# Reading a minibinder interface through its mutations

Target sequence: MNRRPVIVAIEEDADGDDVRVTITLDWEGRRHYGTAVGSAERSHRPRVAAEAALEAVERVGGNLQAELMAVATAEIGEARVALAQVRLGEDGEVLVGTALLADADPSLAAVRAVMAALNRRLGRVL

Starting binder sequence: PSKKERKAMAKVAKKIADKKAEPIDKMMKKLRKNGKLTEADKEKLEDPLVSFAQFVFLHLSLIQ

The two are predicted to dock like this:
Amino acid sequence: MNRRPVIVAIEEDADGDDVRVTITLDWEGRRHYGTAVGSAERSHRPRVAAEAALEAVERVGGNLQAELMAVATAEIGEARVALAQVRLGEDGEVLVGTALLADADPSLAAVRAVMAALNRRLGRVL
Amino acid sequence: PSKKERKAMAKVAKKIADKKAEPIDKMMKKLRKNGKLTEADKEKLEDPLVSFAQFVFLHLSLIQ
Repeated sequence: MNRRPVIVAIEEDADGDDVRVTITLDWEGRRHYGTAVGSAERSHRPRVAAEAALEAVERVGGNLQAELMAVATAEIGEARVALAQVRLGEDGEVLVGTALLADADPSLAAVRAVMAALNRRLGRVL
Repeated sequence: PSKKERKAMAKVAKKIADKKAEPIDKMMKKLRKNGKLTEADKEKLEDPLVSFAQFVFLHLSLIQ
């Protein structure tokens, strides 16, 4: 059975023009935290959340040398999909993940997209 | 590339992206006929969605 980190919490604290996002993951009975600060503008918040998620996943997997390359939202029919592109390791392997928005807000969907990009490798390696 | 050329390239890329999205949209509609999407349904969509996302990100790189 392959287990994956579980999102426990997403916390956003806006202060003026900036927002601090904290992602809490549960993995093997332990809590792992990632945080990022960026623009509080609504269009930028999913990117900040994705950055925080990347840090949280690095806490789970160790020194991944990961970089968030891009985050986007696309519409397919009536559905909205979060897209994420992550570079991993010294070799610079590019991973892509997606997540349907469904009932989730864009920040949660962006976090899920980042985790999807990484989970295929982490689930196989961990 | 000129501003005019970049605008033309973006229009073509959007058209191609829309074409790639059509089979995904059809697949999602078929799966939803039975109600909400299950986790198994979402797994079936993963590879097509990743391929679509790779094109979207490539388009952004080529234009910028």

The target is a Roadblock/LC7 domain-containing protein from unclassified Actinomycetota, possibly just one domain of it. The site is a largely nonpolar face of its strands, including A70, A72, A74, I76, A79, V81, L83, A84, Q85, V96, T98 and L100, with G77 in a loop. The 64-residue binder meets it with two helices.

All structures and binding changes here are computational predictions, not observations. Each trial compares a variant with the parent, the best design so far. Mutations are always in the binder.

## Trial 1: A53V

Binder A53, in helix 2, rests against target L83. Is binding predicted to be lost with A53V?

Result: Yes, predicted binding declines sharply, and no reliable pose emerges. Valine's branched side chain probably needs more room than this spot offers.

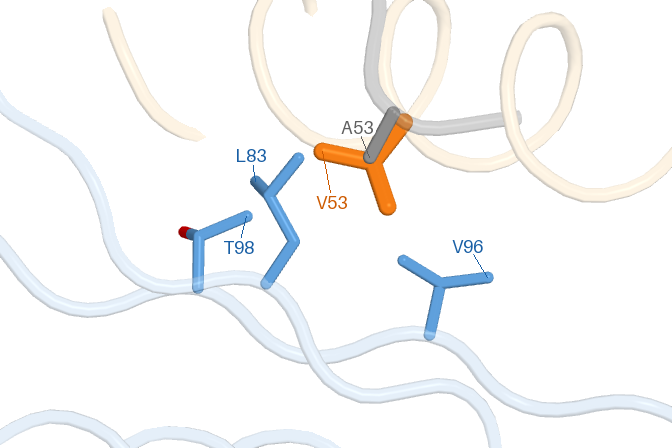
A53V beside target L83, V96 and T98, with the old side chain gray, the new one orange and target residues blue. These views use one predicted model apiece and draw its polar contacts as dashes; the description keeps to bonds found in a majority of the models.

## Trial 2: V50E

Binder V50, in helix 2, grazes target V96 and T98. Before V50E goes on an order sheet, is it expected to hurt binding?

Result: Yes, predicted binding suffers badly, and the binder's placement becomes uncertain. Glutamate is longer and charged, and likely pays to shed water beside target V96.

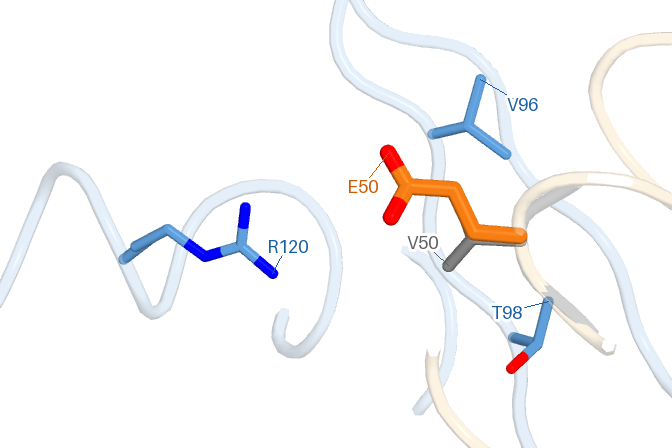
V50E with target V96, T98 and R120.

## Trial 3: V50L

This mutation gives the same valine, lightly touching target V96 and T98, a larger nonpolar replacement. Would swapping the parent for V50L improve predicted binding?

Result: No, it is a predicted setback, though milder than V50E. Leucine presses more fully against target V96, but binder M28 loses target I76. The extra length may shift the binder, so a closer local contact need not help overall.

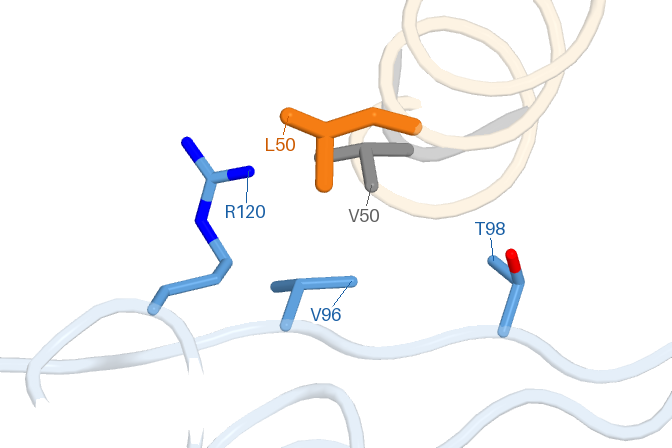
V50L with target V96, T98 and R120.

## Trial 4: F52Y

Binder F52, in helix 2, lies against target A74 and I76. What do you predict F52Y does to complex formation?

Result: It is predicted to leave complex formation essentially unaffected, and the parent stays. Tyrosine keeps both contacts, suggesting that the ring does the work and the hydroxyl is tolerated. Binder E46 and D47 gain salt bridges to target R120, without evident benefit.

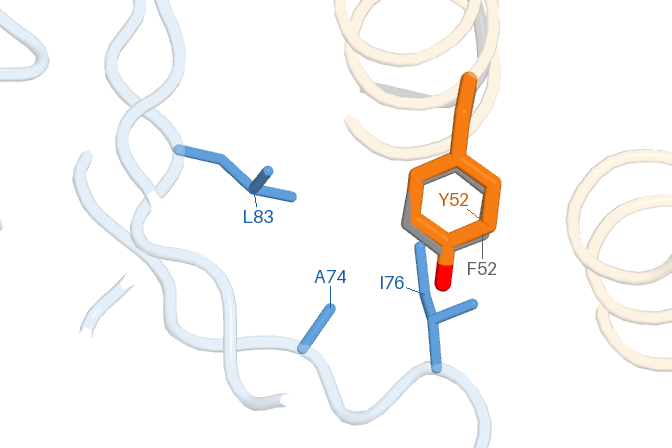
F52Y with target A74, I76 and L83.

## Trial 5: I24R

Binder I24, in helix 1, sits against target I76. Does I24R weaken or strengthen the modelled association?

Result: It greatly weakens the modelled association, leaving no dependable pose. A long, charged arginine is probably a poor substitute for compact hydrocarbon beside the target's isoleucine.

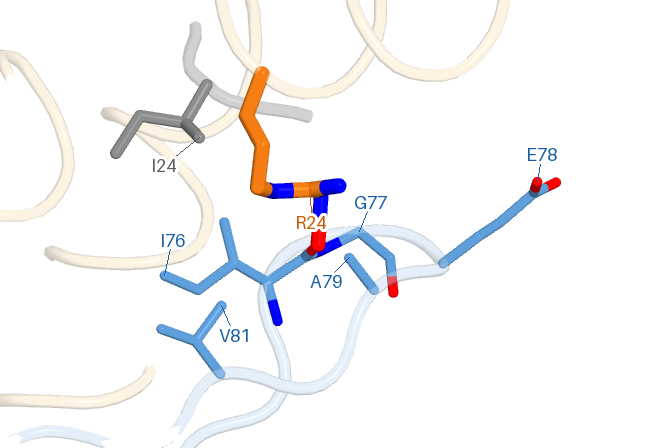
I24R with target I76, G77, E78, A79 and V81.

## Trial 6: L49W

Binder L49, in helix 2, contacts target V81 and T98. Is predicted binding lost with L49W?

Result: Yes, predicted binding drops steeply, and the complex cannot be modelled with confidence. Tryptophan is also hydrophobic, so its broad, rigid rings are the likely problem.

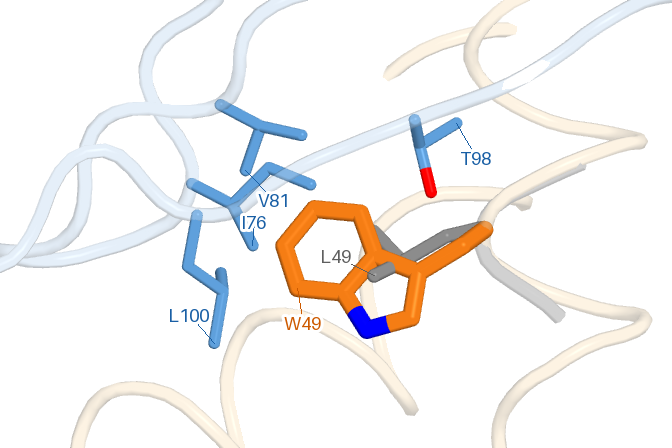
L49W laid onto the earlier design's pose, with target I76, V81, T98 and L100.

## Trial 7: H59Y

Binder H59, in helix 2, makes no lasting contact with the target. Before ordering H59Y, should we expect it to hurt binding?

Result: No, it helps predicted binding, and this variant becomes the parent. Tyrosine also stays clear of the target, while binder M28 trades target I76 for L100. The effect may be indirect, through how the helices settle, but the contacts do not establish a cause.

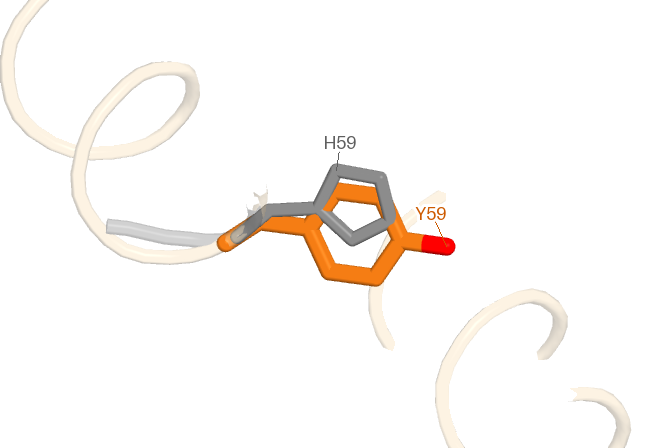
H59Y, with no target residue close enough to be drawn.

## Trial 8: S51E

Binder S51, in helix 2, has no steady partner on the target. Would replacing the parent with its S51E variant improve predicted binding?

Result: Yes, it is a predicted improvement, and the new parent carries both H59Y and S51E. Glutamate makes no stable target contact either, but binder D25 now meets target I76. Glutamate favors helices more than serine does, so it may steady helix 2.

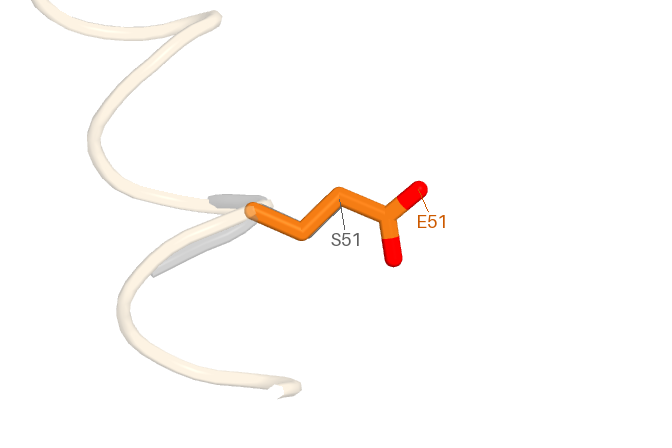
S51E, with no target residue near enough to be drawn.

## Trial 9: S61A

Binder S61, near the end of helix 2, has no consistent target contact. How do you predict S61A affects complex formation?

Result: Complex formation is predicted to be disfavored, so serine stays. Alanine does not engage the target, and binder D25 loses target I76. These contacts offer no clear explanation, and alanine's usual preference for helices evidently guarantees nothing.

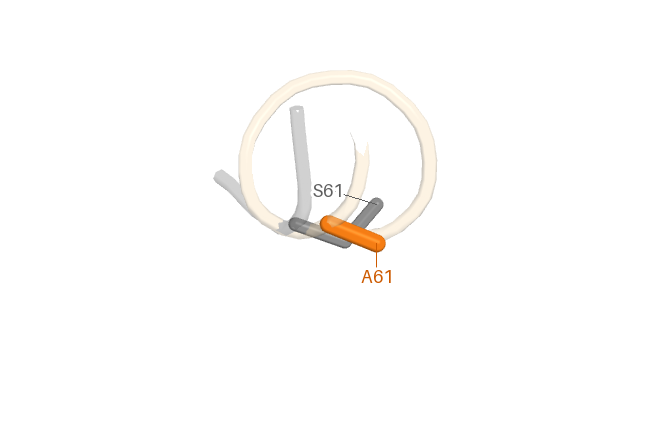
S61A, with no target residue close enough to be shown.

## Trial 10: D47E

In the parent, binder D47 of helix 2 holds no steady target contact. Does D47E weaken or strengthen the predicted association?

Result: It does neither in the prediction, and the parent is kept. Glutamate finds no lasting partner. Lengthening the side chain while keeping its charge seems to matter little here.

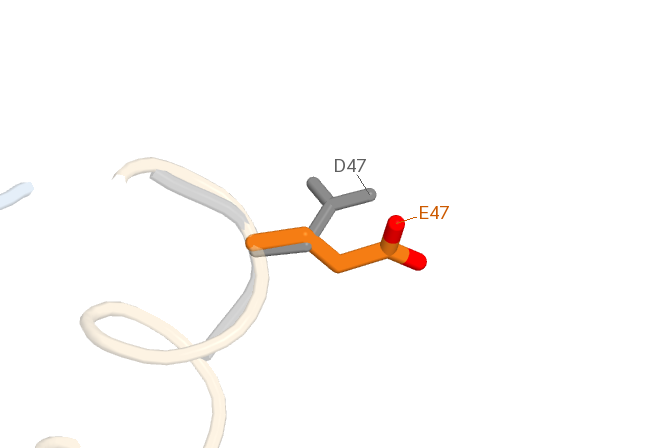
D47E, with no target residue near enough to be shown.

## Trial 11: A21V

Binder A21, in helix 1, rests against target I76. Is binding expected to be lost with A21V?

Result: No, predicted binding is preserved, though without a gain the parent stays. Valine keeps the contact, so there appears to be room for it. Binder D25 loses target I76, suggesting that this contact is dispensable.

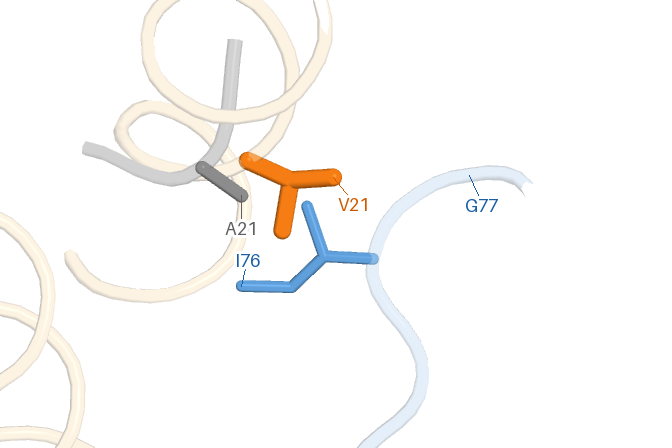
A21V with target I76 and G77.

## Trial 12: F57W

Binder F57, in helix 2, spreads across target A70, L83, A84, Q85 and V96. Before F57W is ordered, is it predicted to hurt binding?

Result: Yes, predicted binding suffers severely, with no trustworthy pose. Phenylalanine probably fits this patch so closely that a larger ring system cannot settle there.

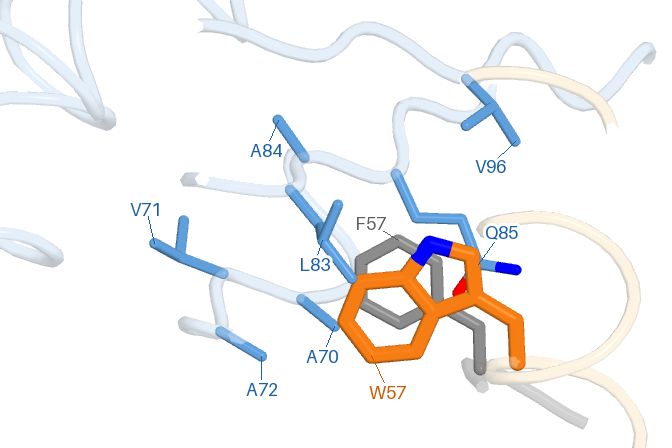
F57W with target A70, V71, A72, L83, A84, Q85 and V96.

## Trial 13: A21G

This mutation removes the methyl group with which binder A21 meets target I76. Would swapping the parent for A21G improve modelled binding?

Result: No, it is a large predicted setback. Glycine only brushes target I76 and G77, and binder D25 loses I76. Since alanine and valine both serve, this position likely needs some nonpolar side chain. Glycine may also loosen the helix.

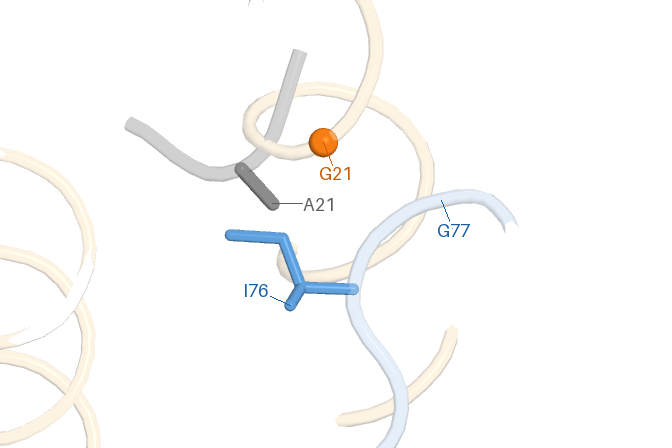
A21G with target I76 and G77.

## Trial 14: A53F

Here an aromatic ring replaces binder A53, which lies against target L83. What is your prediction for complex formation with A53F?

Result: Complex formation is predicted to be strongly disfavored, and no convincing pose is found. Together with A53V, this suggests that the helix sits too close to the target for much more than a methyl group.

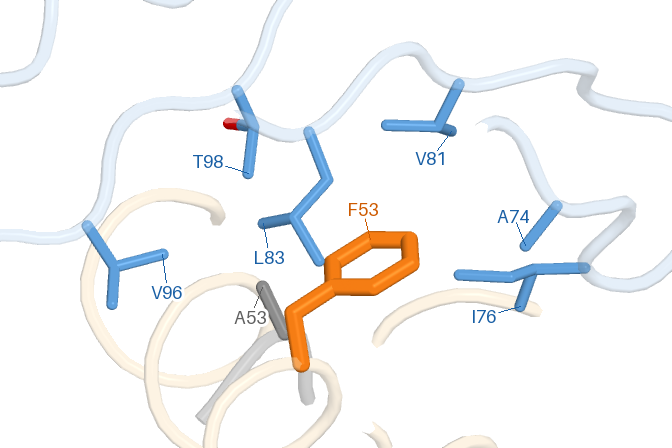
A53F with target A74, I76, V81, L83, V96 and T98.

## Trial 15: I24Y

Tyrosine replaces binder I24, the helix 1 residue leaning on target I76. Does I24Y weaken or strengthen the computed association?

Result: It greatly weakens the computed association. Tyrosine still reaches target I76, and binder F57 gains target A72. However, binder D25, M28 and L49 lose target I76, A79 and V81, respectively. Like arginine, tyrosine is probably too long or too polar here, and it appears to displace its neighbors.

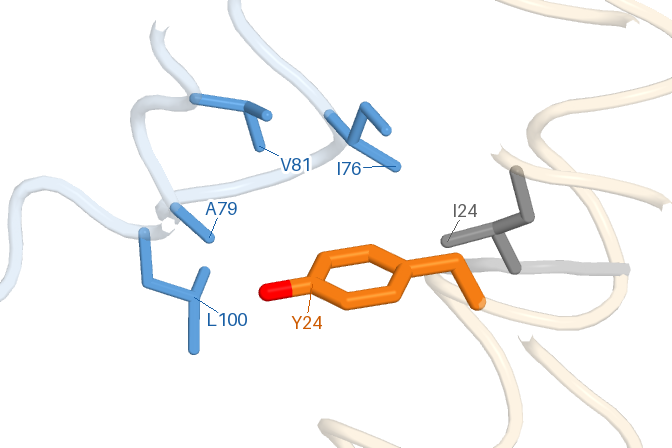
I24Y with target I76, A79, V81 and L100.

## Trial 16: L60Y

Binder L60, in helix 2, just skims target A72. Is predicted binding lost with L60Y?

Result: No, predicted binding is preserved, and the parent remains. Tyrosine touches target A72 just as lightly, probably because this edge position leaves room for a ring without offering it more to grip.

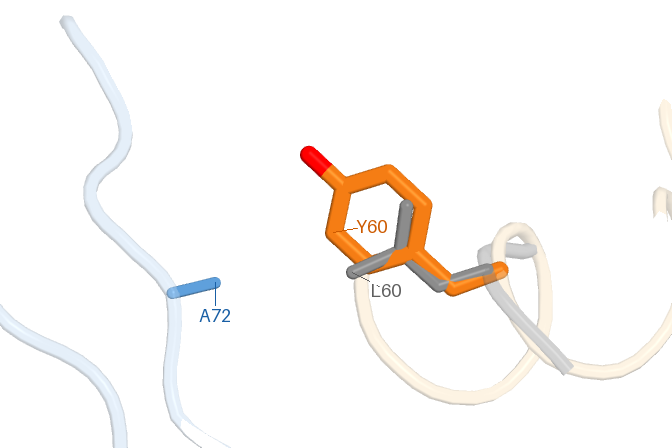
L60Y with target A72.

## The final design

The best design overall carries H59Y and S51E. It is predicted to bind far better than the start, with a confidently modelled interface.

Final binder sequence: PSKKERKAMAKVAKKIADKKAEPIDKMMKKLRKNGKLTEADKEKLEDPLVEFAQFVFLYLSLIQ

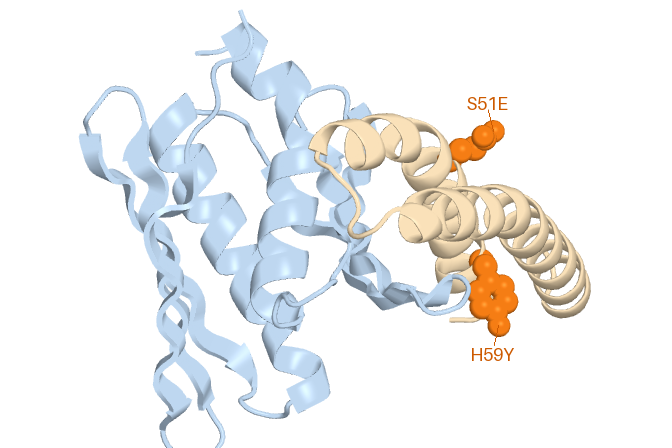
The whole final complex, with the target pale blue, the binder pale orange and side chains that differ from the start as orange spheres.

## What this target wants from a binder

The predictions favor closely fitted nonpolar side chains. On binder helix 1, A21, I24 and M28 gather around target I76, joined by D25, and M28 also reaches target A79. Position 21 accepts alanine or valine but not glycine. Position 24 favors isoleucine over arginine or tyrosine.

On binder helix 2, L49 covers target V81 and T98, V50 and Q54 meet target V96, and A53 and V56 meet target L83. The predictions favor leucine at 49, valine at 50 and alanine at 53. Position 52 takes phenylalanine or tyrosine against target A74 and I76, while 57 favors phenylalanine over tryptophan across the patch around target L83. Binder D25, M28, Q54 and V56 go unmutated, so their preferences are unknown.

The predictions argue against extra bulk at binder positions 24, 49, 50, 53 and 57, and against the charged replacements tried at 24 and 50. They favor preserving that fitted core and, away from direct contact, placing glutamate at 51 and tyrosine at 59 while keeping serine at 61.